# Mutating a nanobody against a DUF3253 protein

## The starting design

The starting design is a 112-residue nanobody that lies across two helical segments of its target, a DUF3253 domain-containing protein from Rhodobacterales.

Target sequence: MGTIAHPTDEAIATLMLDLALRRGRGKTFCPSEVARGLAADWRPLMPRVRAVAAVHPDIEAVQKGVPVDPQAARGPIRLRLRERGRMADPAGRVL

Starting nanobody: EVQLVESGGGLVQAGGSLRLSCVASGIDISDDLMAWYRQPPGNERDWVATIIGDLLIYADSVKGRFTVSRDNAKNTLYLQMNSLEPEDTATYYCWDYSYDIWGQGTLVTVSS

The predicted pose of the binder on its target:
């Protein structure tokens, strides 16, 4: 019996951001694309993909175009680059 | 017709190297999301590495020993495997996201 390779949260976050950038601002992609790129049996990875999306500074989850919490939302979600403004600069500026 | 065909597998001693090829036909794999997986004898298919465009991501067990590359002119994905260990014995598969297809696999056997 061999050891199953498990992607790290860092690997999930890295692929997630790259997919979002390739899709382009304002466009969405399915979070399963991240899981399928990192696991042959990808469905068990989906809760981790949603958890990583929830805390990713550059990613937001949506349903029907409306931002949602990817861990609380029921049903299918989509991912996209986060809208500029509220979360894009968490350190804030000193005026 | 869309196909992925792996080749380059064989028998190699521990510490050795092999280079696997995955030749795509019927699709253009440039910049596509693709991955290498492996299935050890009697075990589940296990993730090895992923490529999308120039981004490369490796499983921890192969990081530093395996390198993925893509030759767009030859429509071919490669897996360079160095410092092979008996635990790397498996059938290796390439996979393409856009068509959700797998190759038929190439067997790598690493002997002690």
């Amino acid at each position: 019996m061999g050891t199953i390779a498990h992607p790290t949260d860092e690997a999930i976050a890295t692929l997630m951001l790259d997919l979002a950038l390739r899709r382009g601002r304002g466009k969405t992609f399915c979070p399963s694309e991240v899981a399928r790129g990192l696991a042959a049996d990808w469905r068990p990875l989906m809760p981790r993909v949603r958890a990583v999306a929830a805390v990713h500074p550059d990613i937001e989850a949506v349903q029907k175009g409306v931002p949602v919490d990817p861990q609380a939302a029921r049903g299918p979600i989509r991912l996209r680059l986060r809208e500029r403004g509220r979360m894009a600069d968490p350190a804030g500026r000193v005026l | 017709e869309v196909q992925l065909v792996e080749s380059g597998g064989g028998l190699v001693q521990a510490g050795g190297s092999l280079r696997l090829s995955c030749v795509a036909s019927g699709i253009d794999i440039s910049d596509d999301l693709m991955a290498w997986y492996r299935q050890p004898p009697g075990n589940e298919r296990d993730w090895v590495a992923t490529i999308i465009g120039d981004l490369l991501i490796y499983a921890d067990s192969v990081k530093g020993r395996f390198t993925v590359s893509r030759d767009n002119a030859k429509n071919t994905l490669y897996l360079q495997m160095n410092s092979l260990e008996p635990e790397d014995t498996a059938t290796y598969y390439c996979w393409d996201y856009s068509y959700d297809i797998w190759g038929q696999g190439t067997l790598v056997t690493v002997s002690s």

Numbering runs sequentially along each chain rather than following an antibody scheme. All structures and outcomes here come from computational prediction, and none is a laboratory measurement.

The nanobody's CDR2 lays Ile52, Leu55 and Ile57 along the target helix running from Ala11 to Arg22. Its Trp95, Tyr97 and Asp100, in CDR3, face the target's second helical segment, around Glu33 and Arg36, joined by Leu33 of CDR1. Framework residues Tyr37, Arg45, Asp46 and Trp47 reach the end of that segment and the nearby loops.

Each mutant is built on, and compared with, the best design so far, called the reference. Mutated positions always belong to the nanobody.

## CDR2 and CDR3 on the two helices

Q: What happens when Ile52 goes to Asp, Trp95 to Ser and Tyr97 to Arg?

A: The mutant ranks far lower and is discarded. No reliable pose is predicted. In the reference, Ile52 rests against the target's Leu19 and Arg22, Trp95 covers its Arg36 and Gly37, and Tyr97 meets its Glu33 and Arg36. Removing both aromatic rings and putting a charge beside a leucine could each be costly, but their effects cannot be separated.

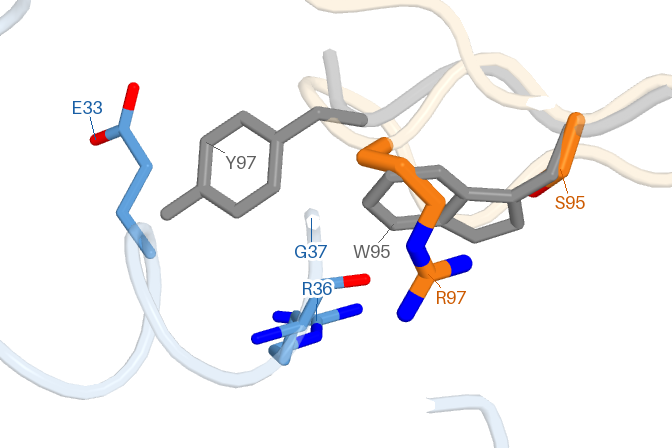
Tyr97 to Arg and Trp95 to Ser, overlaid on the reference pose near target Glu33, Arg36 and Gly37, with old side chains gray, new ones orange and target residues blue. These views use one predicted model apiece and draw its polar contacts as dashes; some don't hold up in repeat predictions, and the text doesn't count them.

Q: How does Leu55 to Val fare?

A: Computed binding goes down sharply, so Leu55 stays. The leucine lies against Thr14, Leu15 and Asp18 on the target helix, whereas the mutant has no dependable placement. Valine is also hydrophobic, but it is shorter and branches nearer the backbone, so it probably cannot cover the same patch.

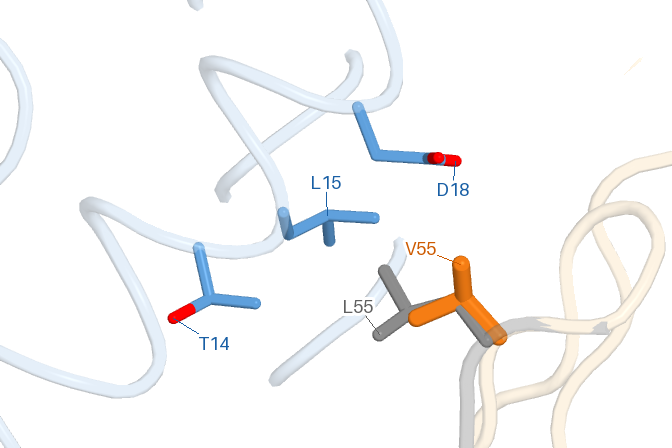
Leu55 to Val beside target Thr14, Leu15 and Asp18.

Q: What does Tyr97 to Ile do on its own?

A: It is predicted to be strongly deleterious and is not kept. The tyrosine's contacts with target Glu33 and Arg36 give way to an uncertain pose. A purely aliphatic side chain may be a poor neighbor for these charged residues, since it offers neither a polar group nor an aromatic face.

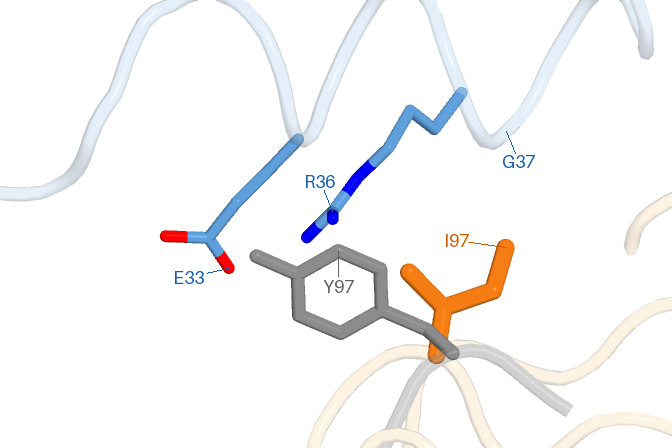
Tyr97 to Ile beside target Glu33, Arg36 and Gly37.

Q: What follows from Ile52 to Leu, Ile57 to Arg and Asp100 to Glu?

A: This combination ranks much worse, leaving the reference unchanged. The model cannot place it with confidence. Ile57 normally touches the target's Ala11 and Leu15, a nonpolar spot that seems ill suited to arginine. The other mutations reshape the contact with Leu19 and Arg22 and lengthen the acid paired with Arg36, so they could contribute too.

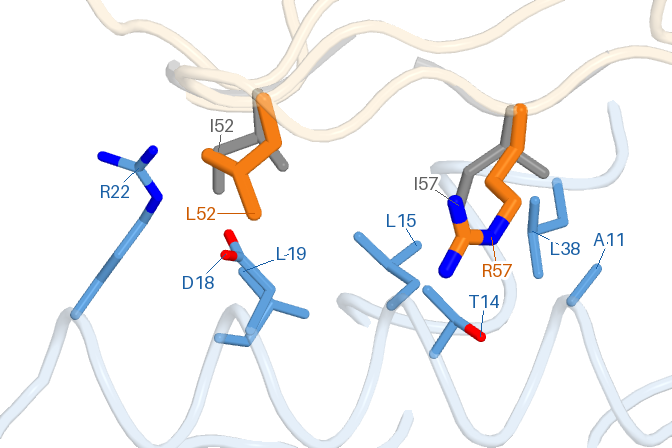
Ile57 to Arg and Ile52 to Leu, overlaid on the reference pose near target Ala11, Leu15, Leu19 and Arg22.

Q: How do Ile57 to Pro, Tyr97 to Ile and Asp100 to Glu fare together?

A: They are computed to be highly unfavorable and are dropped. No trustworthy pose emerges. Proline may distort the CDR2 backbone beside target Ala11 and Leu15, and glutamate may misplace the charge facing Arg36. However, Ile97 alone already causes a large decline, so this mutant says little about the other two.

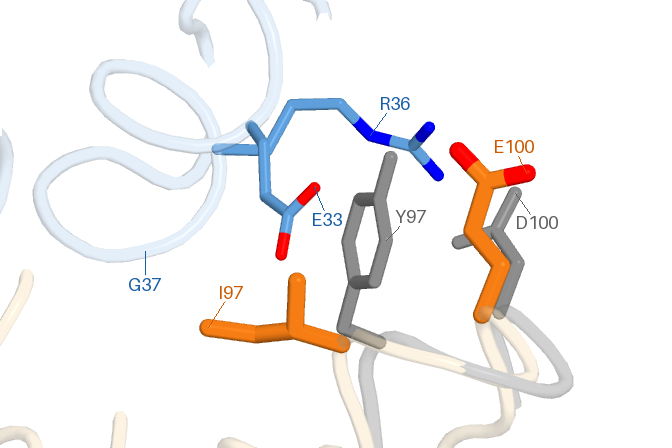
Tyr97 to Ile and Asp100 to Glu, overlaid on the reference pose near target Glu33, Arg36 and Gly37.

Q: What is the effect of Ile52 to Asn, Ala59 to Ile and Asp100 to Asn?

A: The mutant ranks higher and becomes the reference. Asn52 trades isoleucine's contacts with target Leu19 and Arg22 for a hydrogen bond to Asp18, a natural partner for an amide. Ile59 settles against the target's Ala5, which alanine only grazes, while Asn100 holds Arg36 by a hydrogen bond instead of a salt bridge.

Elsewhere, the nanobody's Asp31 gains a salt bridge to Arg22, its Ile57 reaches Thr14 and its Trp102 meets Ala40. The credit belongs to the mutations as a set.

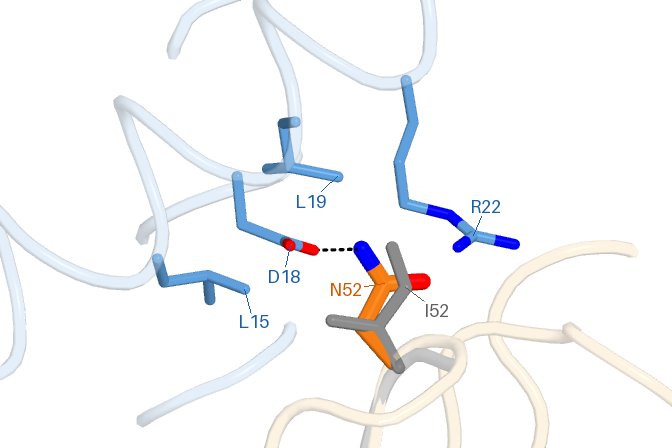
Ile52 to Asn among target Leu15, Asp18, Leu19 and Arg22.

## Around the target's Asp18 and Arg36

Q: What happens with Asn52 to His?

A: It ranks far worse, and Asn52 is retained. Histidine still hydrogen-bonds to target Asp18, and it adds side-chain contact and a backbone hydrogen bond with Arg22. Yet the nanobody loses Asp31's salt bridge to Arg22 and Asn100's hydrogen bond to Arg36. The bulkier ring may shift how the whole binder sits.

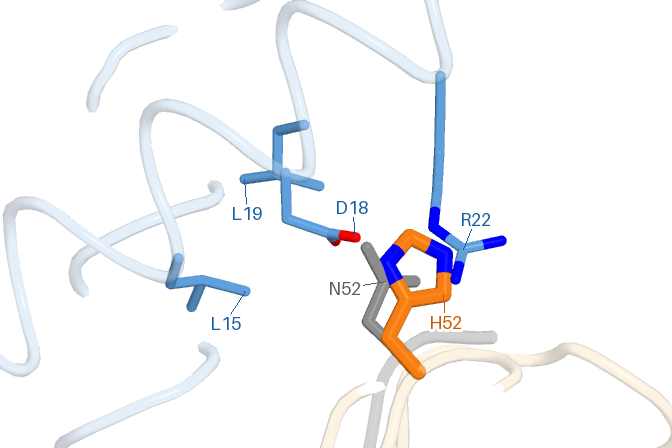
Asn52 to His among target Leu15, Asp18, Leu19 and Arg22.

Q: And Leu55 to Glu?

A: This mutation is predicted to be severely deleterious, so the reference stands. The mutant finds no convincing pose. Glutamate would replace hydrophobic contact with the target's Thr14 and Leu15 and bring a negative charge next to its Asp18. Together with the valine result, this suggests that both leucine's shape and its nonpolar character matter.

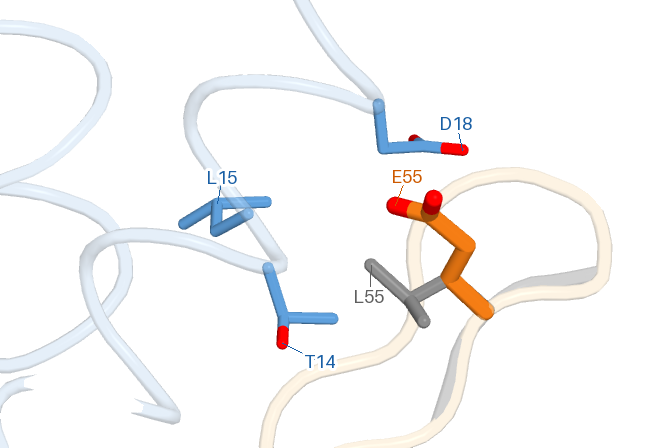
Leu55 to Glu, overlaid on the reference pose near target Thr14, Leu15 and Asp18.

Q: What comes of Asp31 to Pro, Thr50 to Ala and Asn100 to His?

A: Computed binding falls steeply, and none is carried forward. The pose becomes uncertain. Proline cannot supply Asp31's salt bridge to target Arg22, alanine lacks Thr50's hydroxyl for bonding to the Gly37 backbone, and histidine replaces the amide that holds Arg36. Any of these could be responsible.

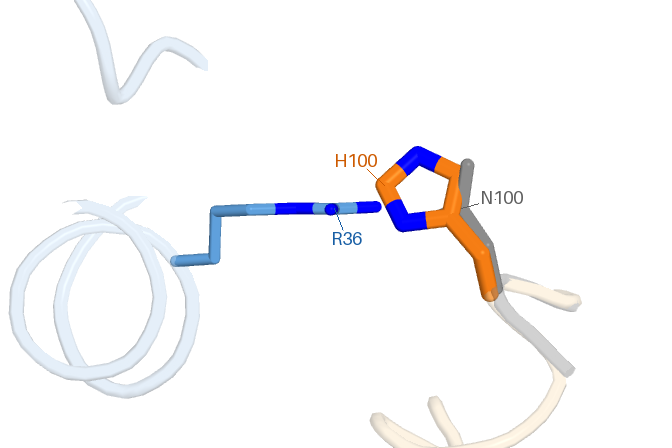
Asn100 to His, overlaid on the reference pose near target Arg36.

Q: What does Asn100 to Asp do?

A: The mutation is computed to be favorable and enters the reference, which keeps Asn52 and Ile59. Restoring the starting residue turns the hydrogen bond with target Arg36 back into a salt bridge, although the nanobody's Asp31 loses its own salt bridge to Arg22.

Asparagine and aspartate are nearly the same size, so charge is the likely cause. The earlier triple mutant probably improves despite its Asn100.

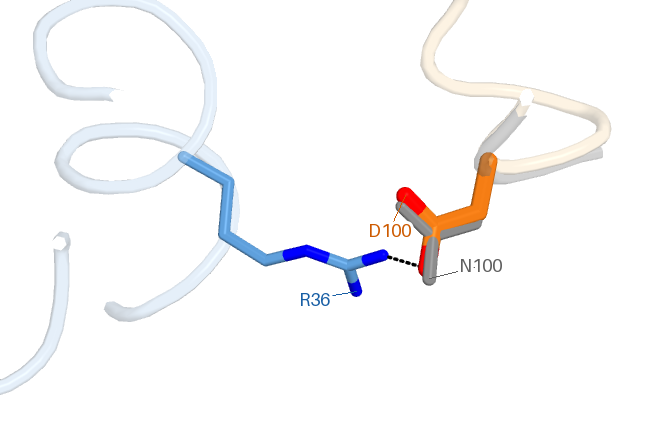
Asn100 to Asp beside target Arg36.

Q: How does the combination of Asp31 to Pro, Ala35 to Glu and Asp100 to Glu rank?

A: It ranks much lower and is set aside. Its placement is unresolved. In the reference, Asp31's backbone hydrogen-bonds to target Arg22, Ala35 just brushes Gly37, and Asp100 pairs with Arg36. A long, charged side chain may not fit at position 35, though a stiffened CDR1 or the longer acid at 100 could also explain the result.

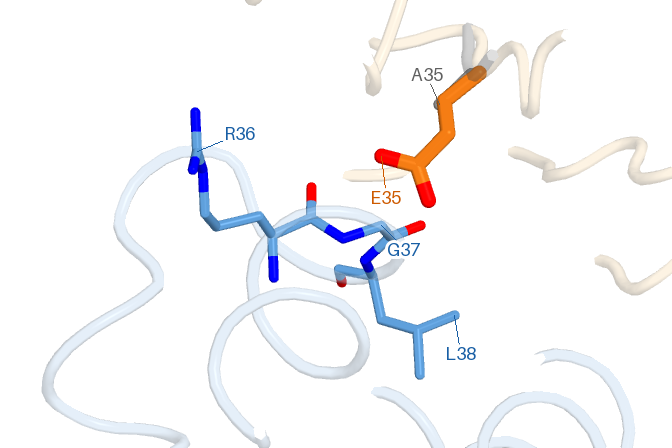
Ala35 to Glu, overlaid on the reference pose near target Arg36, Gly37 and Leu38.

## CDR2 beside Arg22, CDR3 beside Glu33

Q: With Asp100 in place, what does Asn52 to His do?

A: Computed binding again goes down by a wide margin, and Asn52 remains. Histidine keeps the hydrogen bond to target Asp18, presses against Asp18 and Arg22, and bonds to Arg22 through its backbone. Meanwhile, the nanobody's Asp31 loses its backbone bond to that arginine. These contacts do not fully explain so large a decline, but both backgrounds favor the smaller amide.

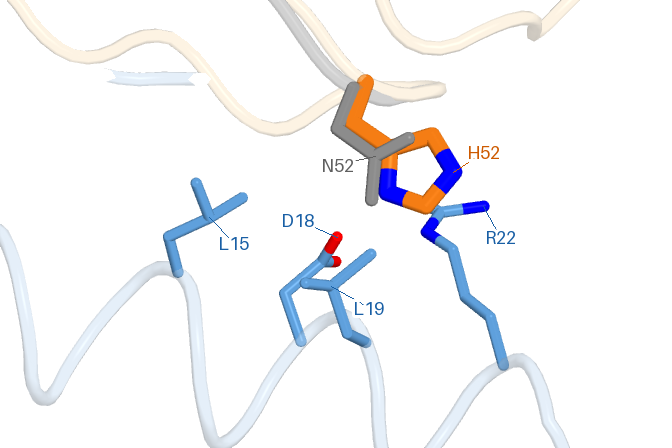
Asn52 to His in the Asp100 background, among target Leu15, Asp18, Leu19 and Arg22.

Q: What is the effect of Gly53 to Trp?

A: It is predicted to be about neutral, so the reference keeps glycine. Tryptophan lies against target Arg22, which glycine scarcely reaches, and aromatic rings often suit arginine. However, Asp31's backbone hydrogen bond to Arg22 disappears, so the gain and the loss may cancel.

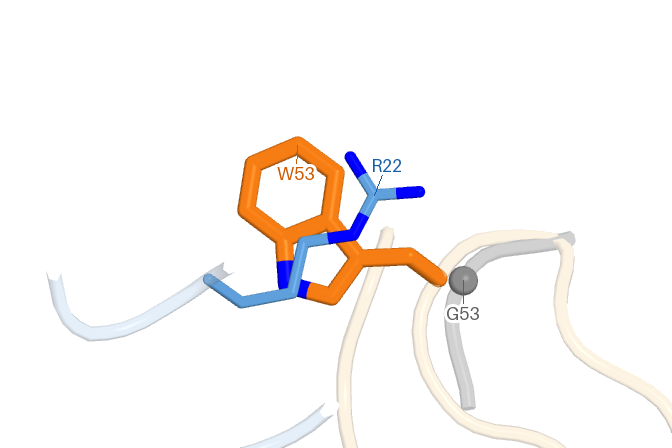
Gly53 to Trp beside target Arg22.

Q: What if Gly53 to Trp is combined with Ile59 to Ala and Tyr97 to Asn?

A: This mutant ranks better and takes over as the reference. Trp53 again rests on target Arg22, and Ala59 gives up isoleucine's contacts with Ala5 and His6. Asn97 replaces tyrosine's packing on Glu33 and Arg36 with a hydrogen bond to Glu33, something isoleucine at this position cannot offer. The nanobody's Asp54 also forms a salt bridge with Arg22 and its Leu33 reaches Leu15, while Asp31's backbone bond is lost.

Since Trp53 alone is neutral, the gain presumably needs at least one of the other mutations, but neither is tested singly.

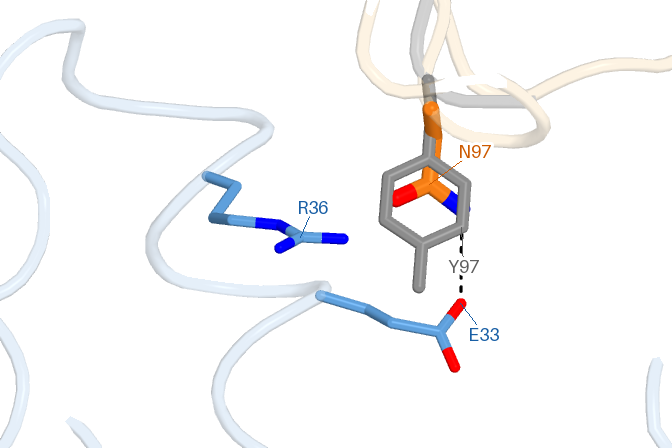
Tyr97 to Asn beside target Glu33 and Arg36.

Q: How do Leu33 to Asp, Thr50 to Asn and Asp100 to Glu fare?

A: They are computed to be very unfavorable and are rejected. The nanobody moves to a different pose, with Asp33 and Asn50 against the target's Pro76, and Glu100 bonding to Thr28 and pairing with Arg78. The original contacts of Leu33 with target Leu15 and Glu33, Thr50 with Gly37, and Asp100 with Arg36 are gone. An acid facing a leucine and a glutamate is one plausible trigger, though it is not isolated.

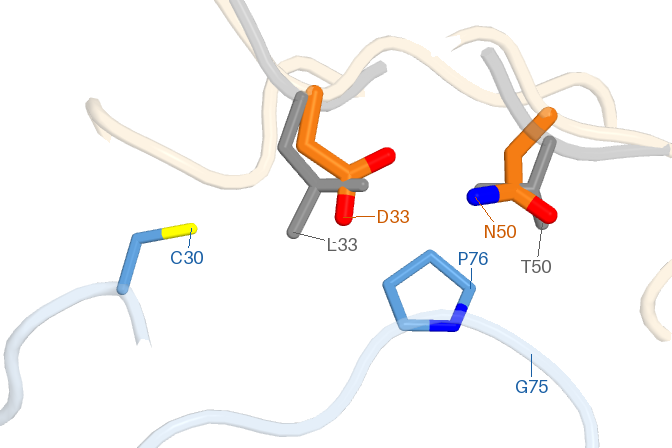
Leu33 to Asp and Thr50 to Asn, with the reference binder overlaid on the new pose near target Cys30, Gly75 and Pro76.

Q: What results from Asn52 to Ile, Trp53 to Gly and Leu56 to Thr?

A: The mutant ranks far below the reference, which is unchanged. Ile52 spreads over target Leu15, Asp18, Leu19 and Arg22 but lacks the hydrogen bond to Asp18. Gly53 hardly reaches Arg22, and position 56 has no lasting target contact with either residue.

Neighbors in CDR2 also let go: Asp54 of Arg22, Leu55 of Leu15 and Ile57 of Thr14. This suggests that the loop sits differently, without showing which mutation moves it.

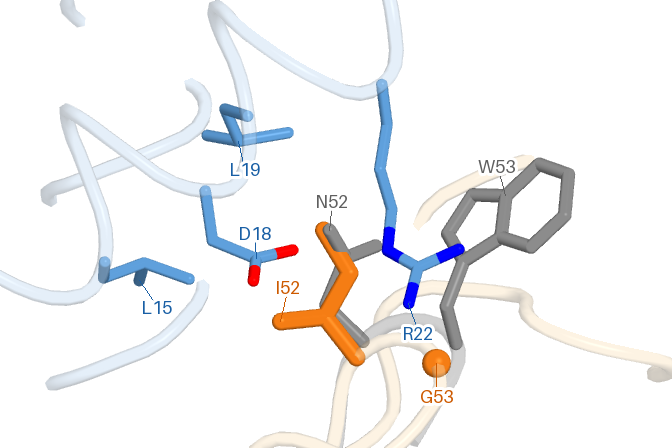
Asn52 to Ile and Trp53 to Gly among target Leu15, Asp18, Leu19 and Arg22.

Q: How does Leu55 to Val fare in this reference?

A: It is predicted to be strongly deleterious here too, and leucine is kept. Valine still touches target Asp18 but loses Thr14 and Leu15, supporting the idea that it is too short to span the patch.

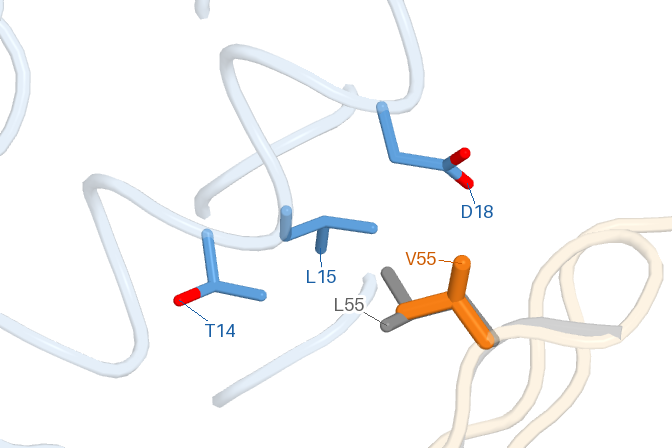
Leu55 to Val in the Trp53 and Asn97 background, beside target Thr14, Leu15 and Asp18.

## The best design

The best design differs from the start by Ile52 to Asn, Gly53 to Trp and Tyr97 to Asn. It ranks far higher than the start, and its interface is predicted with confidence.

Final nanobody: EVQLVESGGGLVQAGGSLRLSCVASGIDISDDLMAWYRQPPGNERDWVATINWDLLIYADSVKGRFTVSRDNAKNTLYLQMNSLEPEDTATYYCWDNSYDIWGQGTLVTVSS

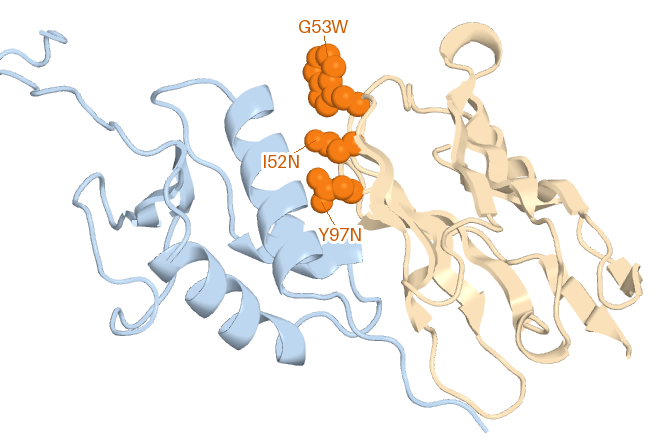
The whole final complex, with the target pale blue, the nanobody pale orange and the side chains that differ from the start as orange spheres.

## What this target wants from a binder

Along the target's first helix, the predictions favor leucine at binder position 55, spanning Thr14, Leu15 and Asp18, with the hydrophobic Ile57 and Leu33 nearby. They prefer a compact amide at 52 that hydrogen-bonds to Asp18. Target Arg22 accepts an acid at 54 and an aromatic ring at 53, although that ring is neutral alone.

At the second helix, they favor aspartate over asparagine at 100, paired with Arg36. Position 97 accommodates tyrosine or asparagine, both able to hydrogen-bond, and the best design uses asparagine against Glu33. That design also retains Trp95 over Arg36 and Gly37, and Thr50 bonded to the Gly37 backbone. Framework Tyr37 bonds to the backbone around Arg36 to Ala39, and Trp47 covers Pro7 and Leu38, though neither is tested by mutation.

The clearest things to avoid, according to the predictions, are valine or glutamate at 55, histidine at 52 and isoleucine at 97. Prolines at 31 or 57, new charges at 33, 35 or 57, and glutamate at 100 appear only in poorly ranked combinations, so the case against each is weaker.